Researcher: The target is a phage protein: MRNAKEELLLALKNTNSEVKCIKIEFGYYGDKKVWVLPLGYTEEDIGDFLNNLDFEYDSGYGGQLLYGNVWFADGTWLERGEYDGAEWWEYKATPAIPEECRTINGEVDNTLRLN

The starting nanobody, numbered sequentially, is: QVQLVESGGGLVQPGGSLRLSCAASGFSVSTNLAYDMGWFRQAPGQGLEAVAAIDGLFGDTYYADSVKGRFTISRDNSKNTLYLQMNSLRAEDTAVYYCAAGDYLLPPGRGGFNYWGQGTLVTVSS

Computed backbone of the complex, before any changes:
């Protein structure tokens, strides 16, 4: 069992980036709840949003229950990872465009370049 | 808007005790876990020194070596108030004491903290 508010706050503390907005969905098809921290949010909006997330859920067994994203002002984000019934927050950034993609050099070796 | 106001400073004799308070506004009870809080001090002619801090999420505490065993940081979430209990005060504890808060939703500011109070003077003198 995991508290959804505490899980999110730990991920935010570990990221230390400016939060632009958040969207969270919880539950199964046909019974989902949705909460949003909107662009331009106030301190009151933060309080209301986090209060809605103050619940326990099973993050390690069964199907994925928590979905959503955190968008940061620098263009990075958090999204939900899932594997074999476990779920968690993952930090993501757009990978830098490598020099090979910016210059035509007459040869591309796909086995050696992924980023 | 998050605001921090310190109080409880004053003149105290060496060996005495004093309790500083920091009233936070713009925090709600449901957001207080999203903030670390701490105390800093600045003695005349000196730089800013971290004194103590408390983690918002887990309540873990940190103390400068110079104050360990004498000072206690605590937090009353129902009053949105941070405290610093200062015991066995010494002349070298004389400083302006500042309350600070670090917002998990923002990049770190000075010393890891985004919001700062105006300070309260503590003078330890005979």
């Amino acid at each position: 069992m995991r508290n959804a508010k505490e899980e999110l706050l730990l991920a935010l503390k570990n990221t230390n980036s400016e939060v632009k907005c958040i969207k969270i969905e919880f539950g199964y098809y046909g019974d989902k709840k949705v909460w949003v921290l909107p662009l331009g949010y106030t301190e009151e909006d933060i309080g209301d949003f986090l209060n809605n997330l103050d619940f326990e859920y099973d993050s390690g067994y069964g199907g994925q229950l928590l979905y959503g994203n955190v968008w940061f002002a620098d263009g990075t984000w958090l999204e939900r990872g899932e594997y074999d019934g476990a779920e968690w927050w993952e930090y993501k950034a757009t990978p830098a465009i490598p020099e090979e993609c910016r210059t035509i050099n007459g040869e591309v070796d796909n086995t050696l370049r992924l980023n | 808007q998050v605001q921090l106001v310190e109080s409880g400073g004053g003149l105290v004799q060496p060996g005495g005790s004093l309790r500083l308070s920091c009233a936070a506004s713009g925090f709600s009870v449901s957001t207080n876990l999203a903030y670390d809080m701490g105390w800093f001090r600045q003695a005349p002619g000196q730089g800013l020194e971290a004194v103590a801090a408390i983690d918002g999420l887990f309540g873990d505490t940190y103390y400068a070596d110079s104050v360990k065993g004498r000072f206690t940081i605590s937090r009353d979430n129902s009053k949105n108030t941070l405290y610093l209990q200062m015991n066995s005060l010494r002349a070298e504890d004389t400083a302006v004491y500042y309350c600070a808060a670090g917002d998990y939703l923002l990049p770190p500011g000075r010393g890891g903290f985004n919001y700062w109070g105006q300070g309260t003077l503590v003078t330890v003198s005979s």

Modeller: Every structure and binding outcome here is computed, and none is measured.

Researcher: Does Phe58→Val/Pro107→Leu give the nanobody better affinity?

Modeller: No, predicted affinity is far poorer, so the start remains our template for edits. There, Phe58 in CDR2 rests on target Leu10, and Pro107 in CDR3 on target Glu18. The variant has no reliable pose, so contacts cannot show which edit hurts.

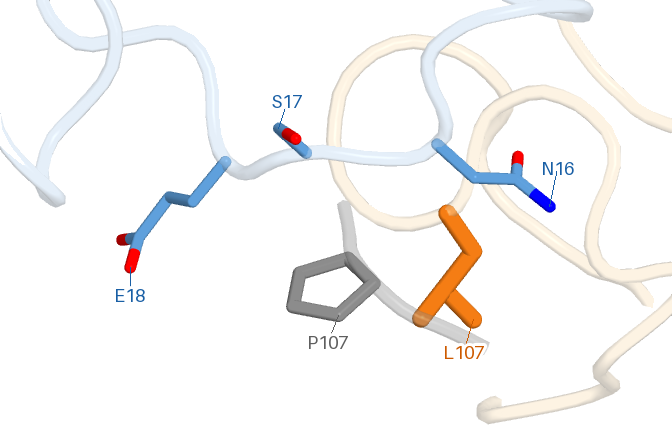
Pro107→Leu overlaid on the template's pose near target Asn16, Ser17 and Glu18, with the old side chain gray, the new orange and the target blue. In every panel, a dashed line is a polar contact in that particular model; only those that persist from model to model count as bonds in the text.

Researcher: Would Gly102→Arg be worth keeping?

Modeller: Yes, predicted binding improves greatly, and this becomes the template. The CDR3 glycine has no steady contact, whereas arginine hydrogen-bonds to the target's Asn16 and Lys13 backbone. Its long, donor-rich side chain probably suits the exposed acceptors where that helix ends.

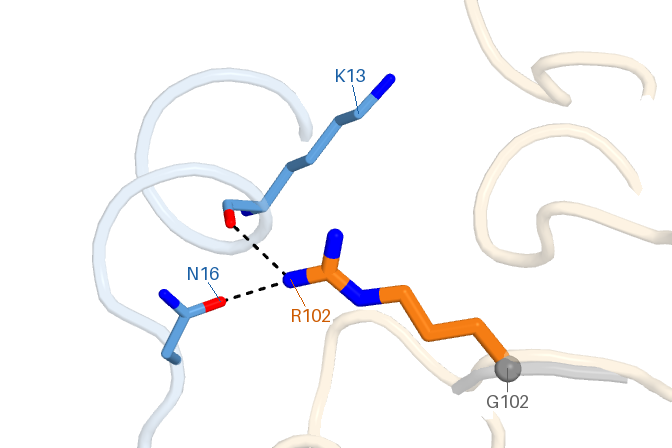
Gly102→Arg with target Lys13 and Asn16.

Researcher: With Gly26→Pro, would binding get stronger?

Modeller: No, it is expected to stay about the same, so the template stands. Proline in CDR1 settles against target Glu43, which glycine only grazes, and binder Pro107 picks up target Ser17. Binder Arg102 loses its backbone bond to target Lys13, perhaps cancelling those gains.

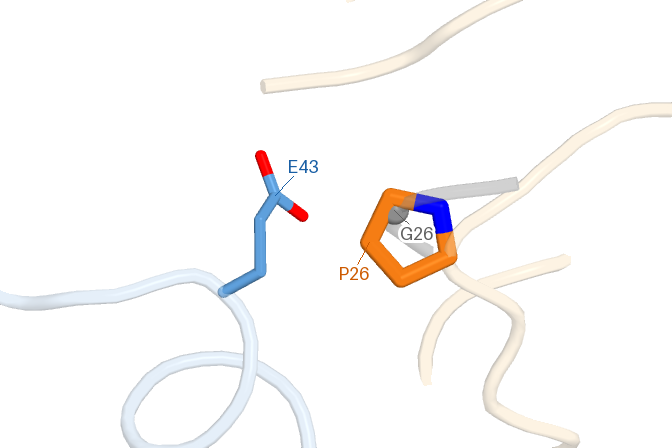
Gly26→Pro with target Glu43.

Researcher: Does Pro107→Asn give better affinity than the template has?

Modeller: No, computed affinity is far poorer. Proline lies against target Glu18, while the asparagine design cannot be placed with confidence. The ring may both supply packing and hold CDR3 in shape.

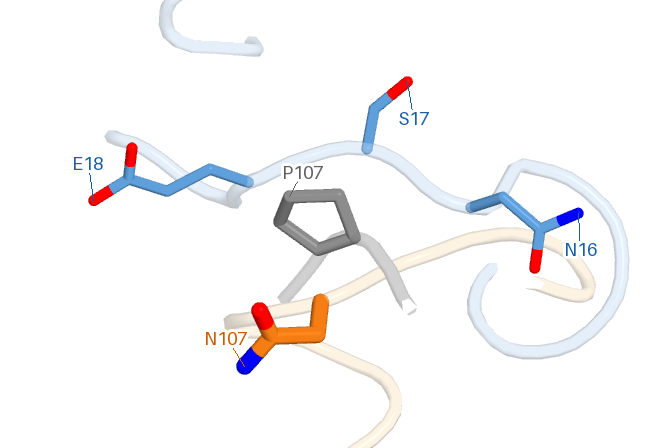
Pro107→Asn overlaid on the template's pose, with target Asn16, Ser17 and Glu18.

Researcher: Is Phe58→Val/Leu106→Gly worth adopting?

Modeller: No, modelled binding declines. Valine loses phenylalanine's contact with target Leu10, and where leucine presses on target Glu18, glycine only brushes it and Ser17. Binder Leu57 and Leu105 also lose target Glu6 and Tyr41, respectively. Reduced packing is the likely cost, though neither edit is isolated.

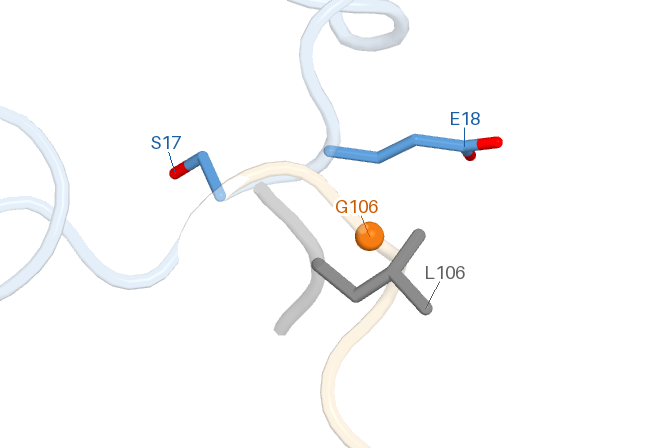
Leu106→Gly with target Ser17 and Glu18.

Researcher: If the binder carried Leu106→Lys/Pro108→Arg, would it bind more strongly?

Modeller: Yes, binding is predicted to strengthen, and both edits join the template. Lysine keeps leucine's packing on target Glu18 and adds a salt bridge. Arginine keeps proline's contact with target Asn16, adds a backbone hydrogen bond there, and bonds to the backbones of target Lys13 and Thr15. Binder Arg102 trades its bond to target Asn16 for the Thr15 backbone. Positive side chains plausibly suit both the glutamate and the carbonyls at the helix end.

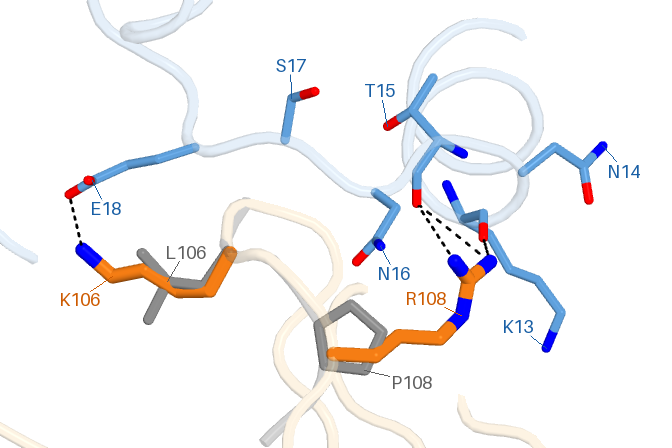
Leu106→Lys/Pro108→Arg with target Lys13 through Glu18.

Researcher: Does Leu33→Ala improve affinity over the template?

Modeller: No, predicted affinity is about equal, and Leu33 stays. This CDR1 leucine only skims target Lys5 and Leu9, and alanine still skims Leu9, so there seems little to lose.

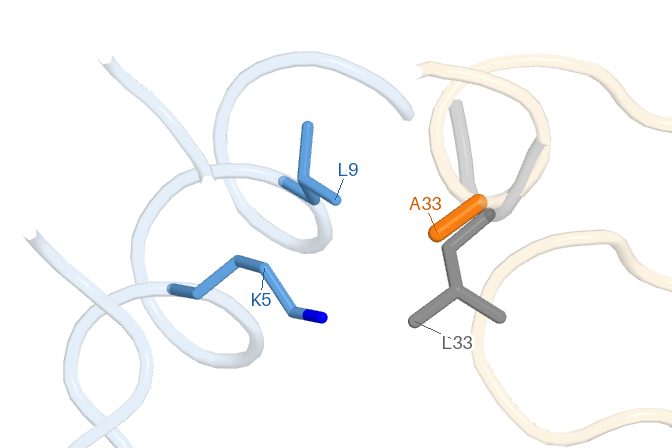
Leu33→Ala with target Lys5 and Leu9.

Researcher: Would Asp55→Gln/Phe58→Met be worth keeping?

Modeller: No, computed binding declines. In CDR2, aspartate's salt bridge to target Lys13 becomes a hydrogen bond from neutral glutamine, and methionine does not hold phenylalanine's contact with target Leu10. Binder Asp103 also comes near the like-charged target Glu43. Any of these could contribute.

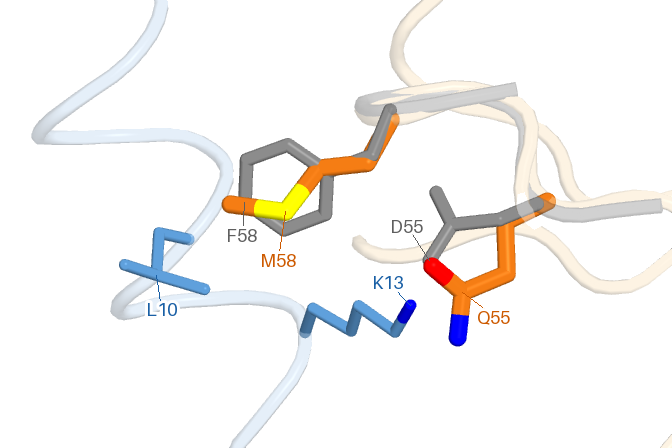
Asp55→Gln/Phe58→Met with target Leu10 and Lys13.

Researcher: Would Tyr104→Phe/Arg108→Leu strengthen binding?

Modeller: No, it is predicted to weaken sharply. Phenylalanine still meets target Leu9 and Lys13, but loses tyrosine's contact with Leu12 and hydrogen bond to Lys13. Leucine touches target Asn16 without any of arginine's hydrogen bonds, and binder Arg102 lets go of the target's Thr15 backbone. Together the edits appear to strip away much of the polar network around the helix end.

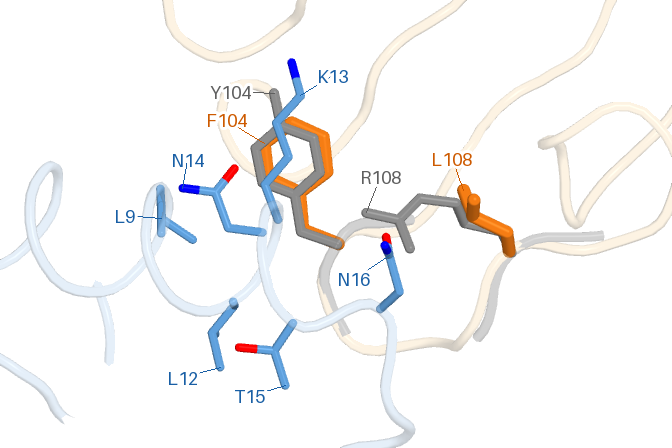
Tyr104→Phe/Arg108→Leu with target Leu9 and Leu12 through Asn16.

Researcher: Does Lys106→Asn/Pro107→Asn give better affinity?

Modeller: No, expected affinity is far poorer. The template's lysine forms a salt bridge with target Glu18, and its proline sits against target Asn16 and Glu18. No dependable pose emerges for the variant. Pro107→Asn is very damaging alone, so it may be enough to explain this.

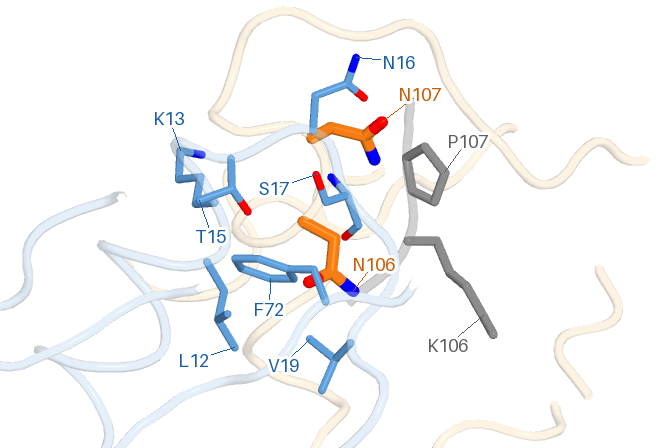
Lys106→Asn/Pro107→Asn overlaid on the template's pose, with target residues including Asn16, Ser17 and Val19.

Researcher: If Tyr35→Lys/Tyr104→Gln were adopted, would it be worth keeping?

Modeller: No, modelled binding falls steeply. In the template, Tyr35 in CDR1 hydrogen-bonds to target Glu43, and Tyr104 covers target Leu9, Leu12 and Lys13. Lysine might seem a natural partner for that glutamate, but the variant's placement is too uncertain to show any pairing. Losing the aromatic rings may be the problem.

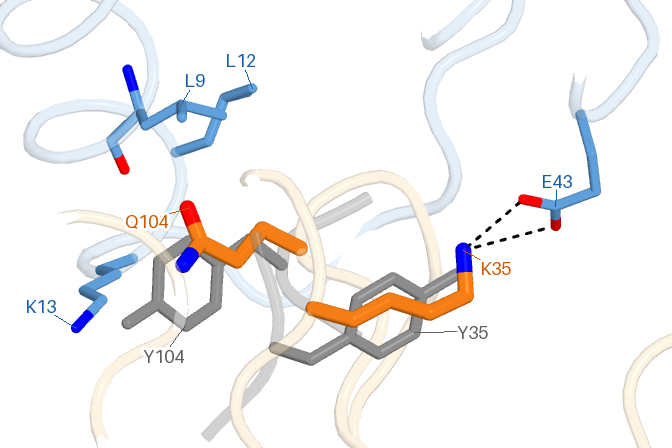
Tyr35→Lys/Tyr104→Gln with target Leu9, Leu12, Lys13 and Glu43.

Researcher: With Leu33→Thr/Tyr104→Asp/Lys106→Ser, would binding get stronger?

Modeller: No, the prediction is much weaker binding, with no trustworthy pose. Binder Leu33 is peripheral, but aspartate would put a charge where tyrosine covers the target's leucines, and serine cannot keep lysine's salt bridge to target Glu18. Those are plausible costs that this design cannot separate.

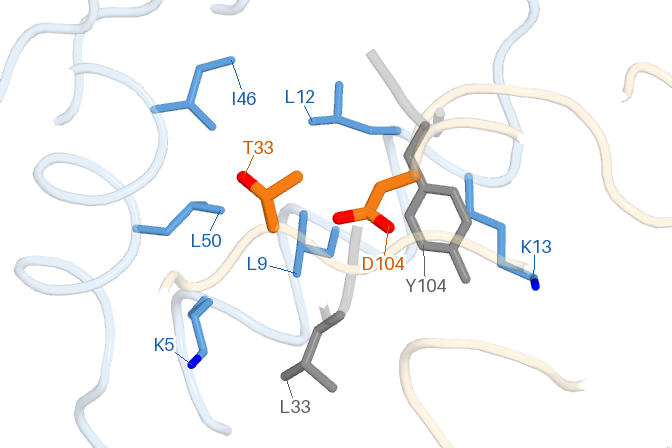
Leu33→Thr/Tyr104→Asp overlaid on the template's pose, with target residues including Lys5, Leu9, Leu12 and Lys13.

Researcher: Does Ser30→Asn/Tyr35→Phe/Tyr104→Glu improve on the template's affinity?

Modeller: No, predicted affinity is far poorer. The template's Ser30 touches target Gly47 and bonds to Asn51. Phenylalanine lacks the hydroxyl that Tyr35 offers target Glu43, and glutamate at 104 would bring charge to a nonpolar patch. These are only possible causes, since the new contacts cannot be read reliably.

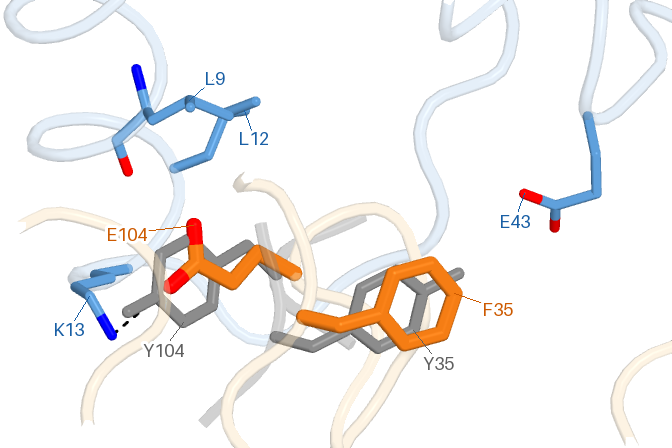
Tyr35→Phe/Tyr104→Glu with target Leu9, Leu12, Lys13 and Glu43.

Researcher: Is Thr31→Ser/Ala34→Trp/Leu105→Phe worth adopting?

Modeller: Yes, computed binding improves, making this the template. In CDR1, alanine only grazes target Leu9, while tryptophan lies across target Ile46, Gly47 and Leu50 and hydrogen-bonds to Glu43. In CDR3, phenylalanine retains leucine's contacts with target Leu12, Val19, Tyr41 and Ile46, keeps the backbone bond to Val19, and also reaches Leu37. Serine gives up threonine's contact with target Ile46, and binder Ser30 loses target Gly47 and Asn51. Fuller coverage of this hydrophobic surface probably outweighs those losses, though no single edit can take the credit.

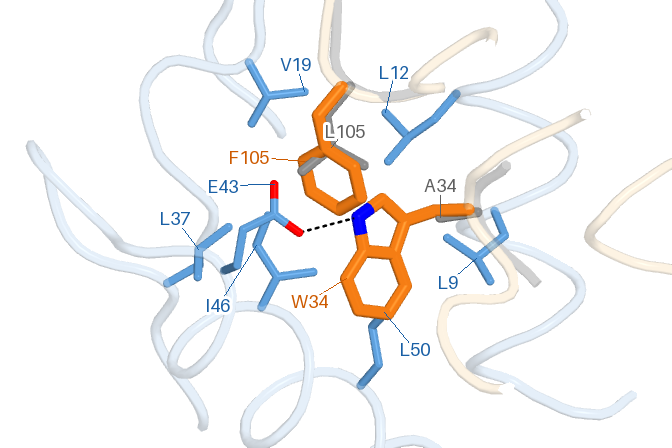
Ala34→Trp/Leu105→Phe with target Leu9, Leu12, Val19, Leu37, Glu43, Ile46 and Leu50.

Researcher: If the binder carried Asp36→Glu/Lys106→Asp/Arg108→Tyr, would it bind more strongly?

Modeller: No, binding is expected to weaken greatly, and no pose is convincing. Glutamate could disturb Asp36's salt bridge to target Lys13, aspartate would likely repel the target Glu18 that lysine attracts, and tyrosine is unlikely to reproduce arginine's bonds to the target backbone.

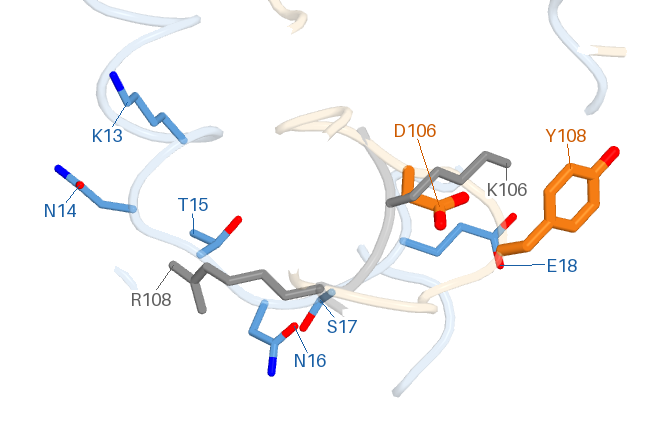
Lys106→Asp/Arg108→Tyr overlaid on the template's pose, with target Lys13 through Glu18.

Researcher: Which design ranks best overall?

Modeller: The one carrying Thr31→Ser/Ala34→Trp/Gly102→Arg/Leu105→Phe/Leu106→Lys/Pro108→Arg. It is predicted to bind far better than the start, with a confidently modelled interface: QVQLVESGGGLVQPGGSLRLSCAASGFSVSSNLWYDMGWFRQAPGQGLEAVAAIDGLFGDTYYADSVKGRFTISRDNSKNTLYLQMNSLRAEDTAVYYCAARDYFKPRGRGGFNYWGQGTLVTVSS

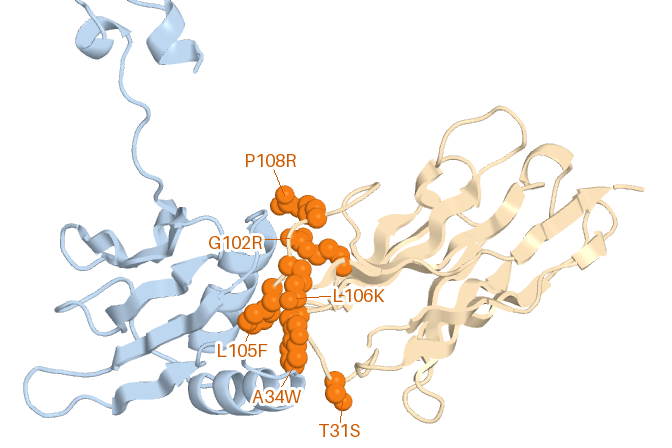
The final complex, with the target pale blue, the binder pale orange and side chains that differ from the start as orange spheres.

Researcher: What does this target want from a binder?

Modeller: Along target Lys13 to Glu18, the predictions favor positive hydrogen-bond donors: binder Arg102 and Arg108 for the backbone, and Lys106 for the glutamate, with Pro107 retained. Binder Asp36 and Asp55 supply the acids that pair with target Lys13.

On the target's hydrophobic face they favor large aromatics, the binder's Trp34, Tyr104 and Phe105, alongside Leu57. Binder Trp34 and Tyr35 also hydrogen-bond to target Glu43. The edits at binder positions 26 and 33, taken alone, make little predicted difference.

The clearest thing to avoid is replacing binder Pro107. The predictions also disfavor designs that replace Tyr104 or Phe58, neutralize Asp55, or remove the positive charge at 106 or 108, though that evidence comes only from combined edits.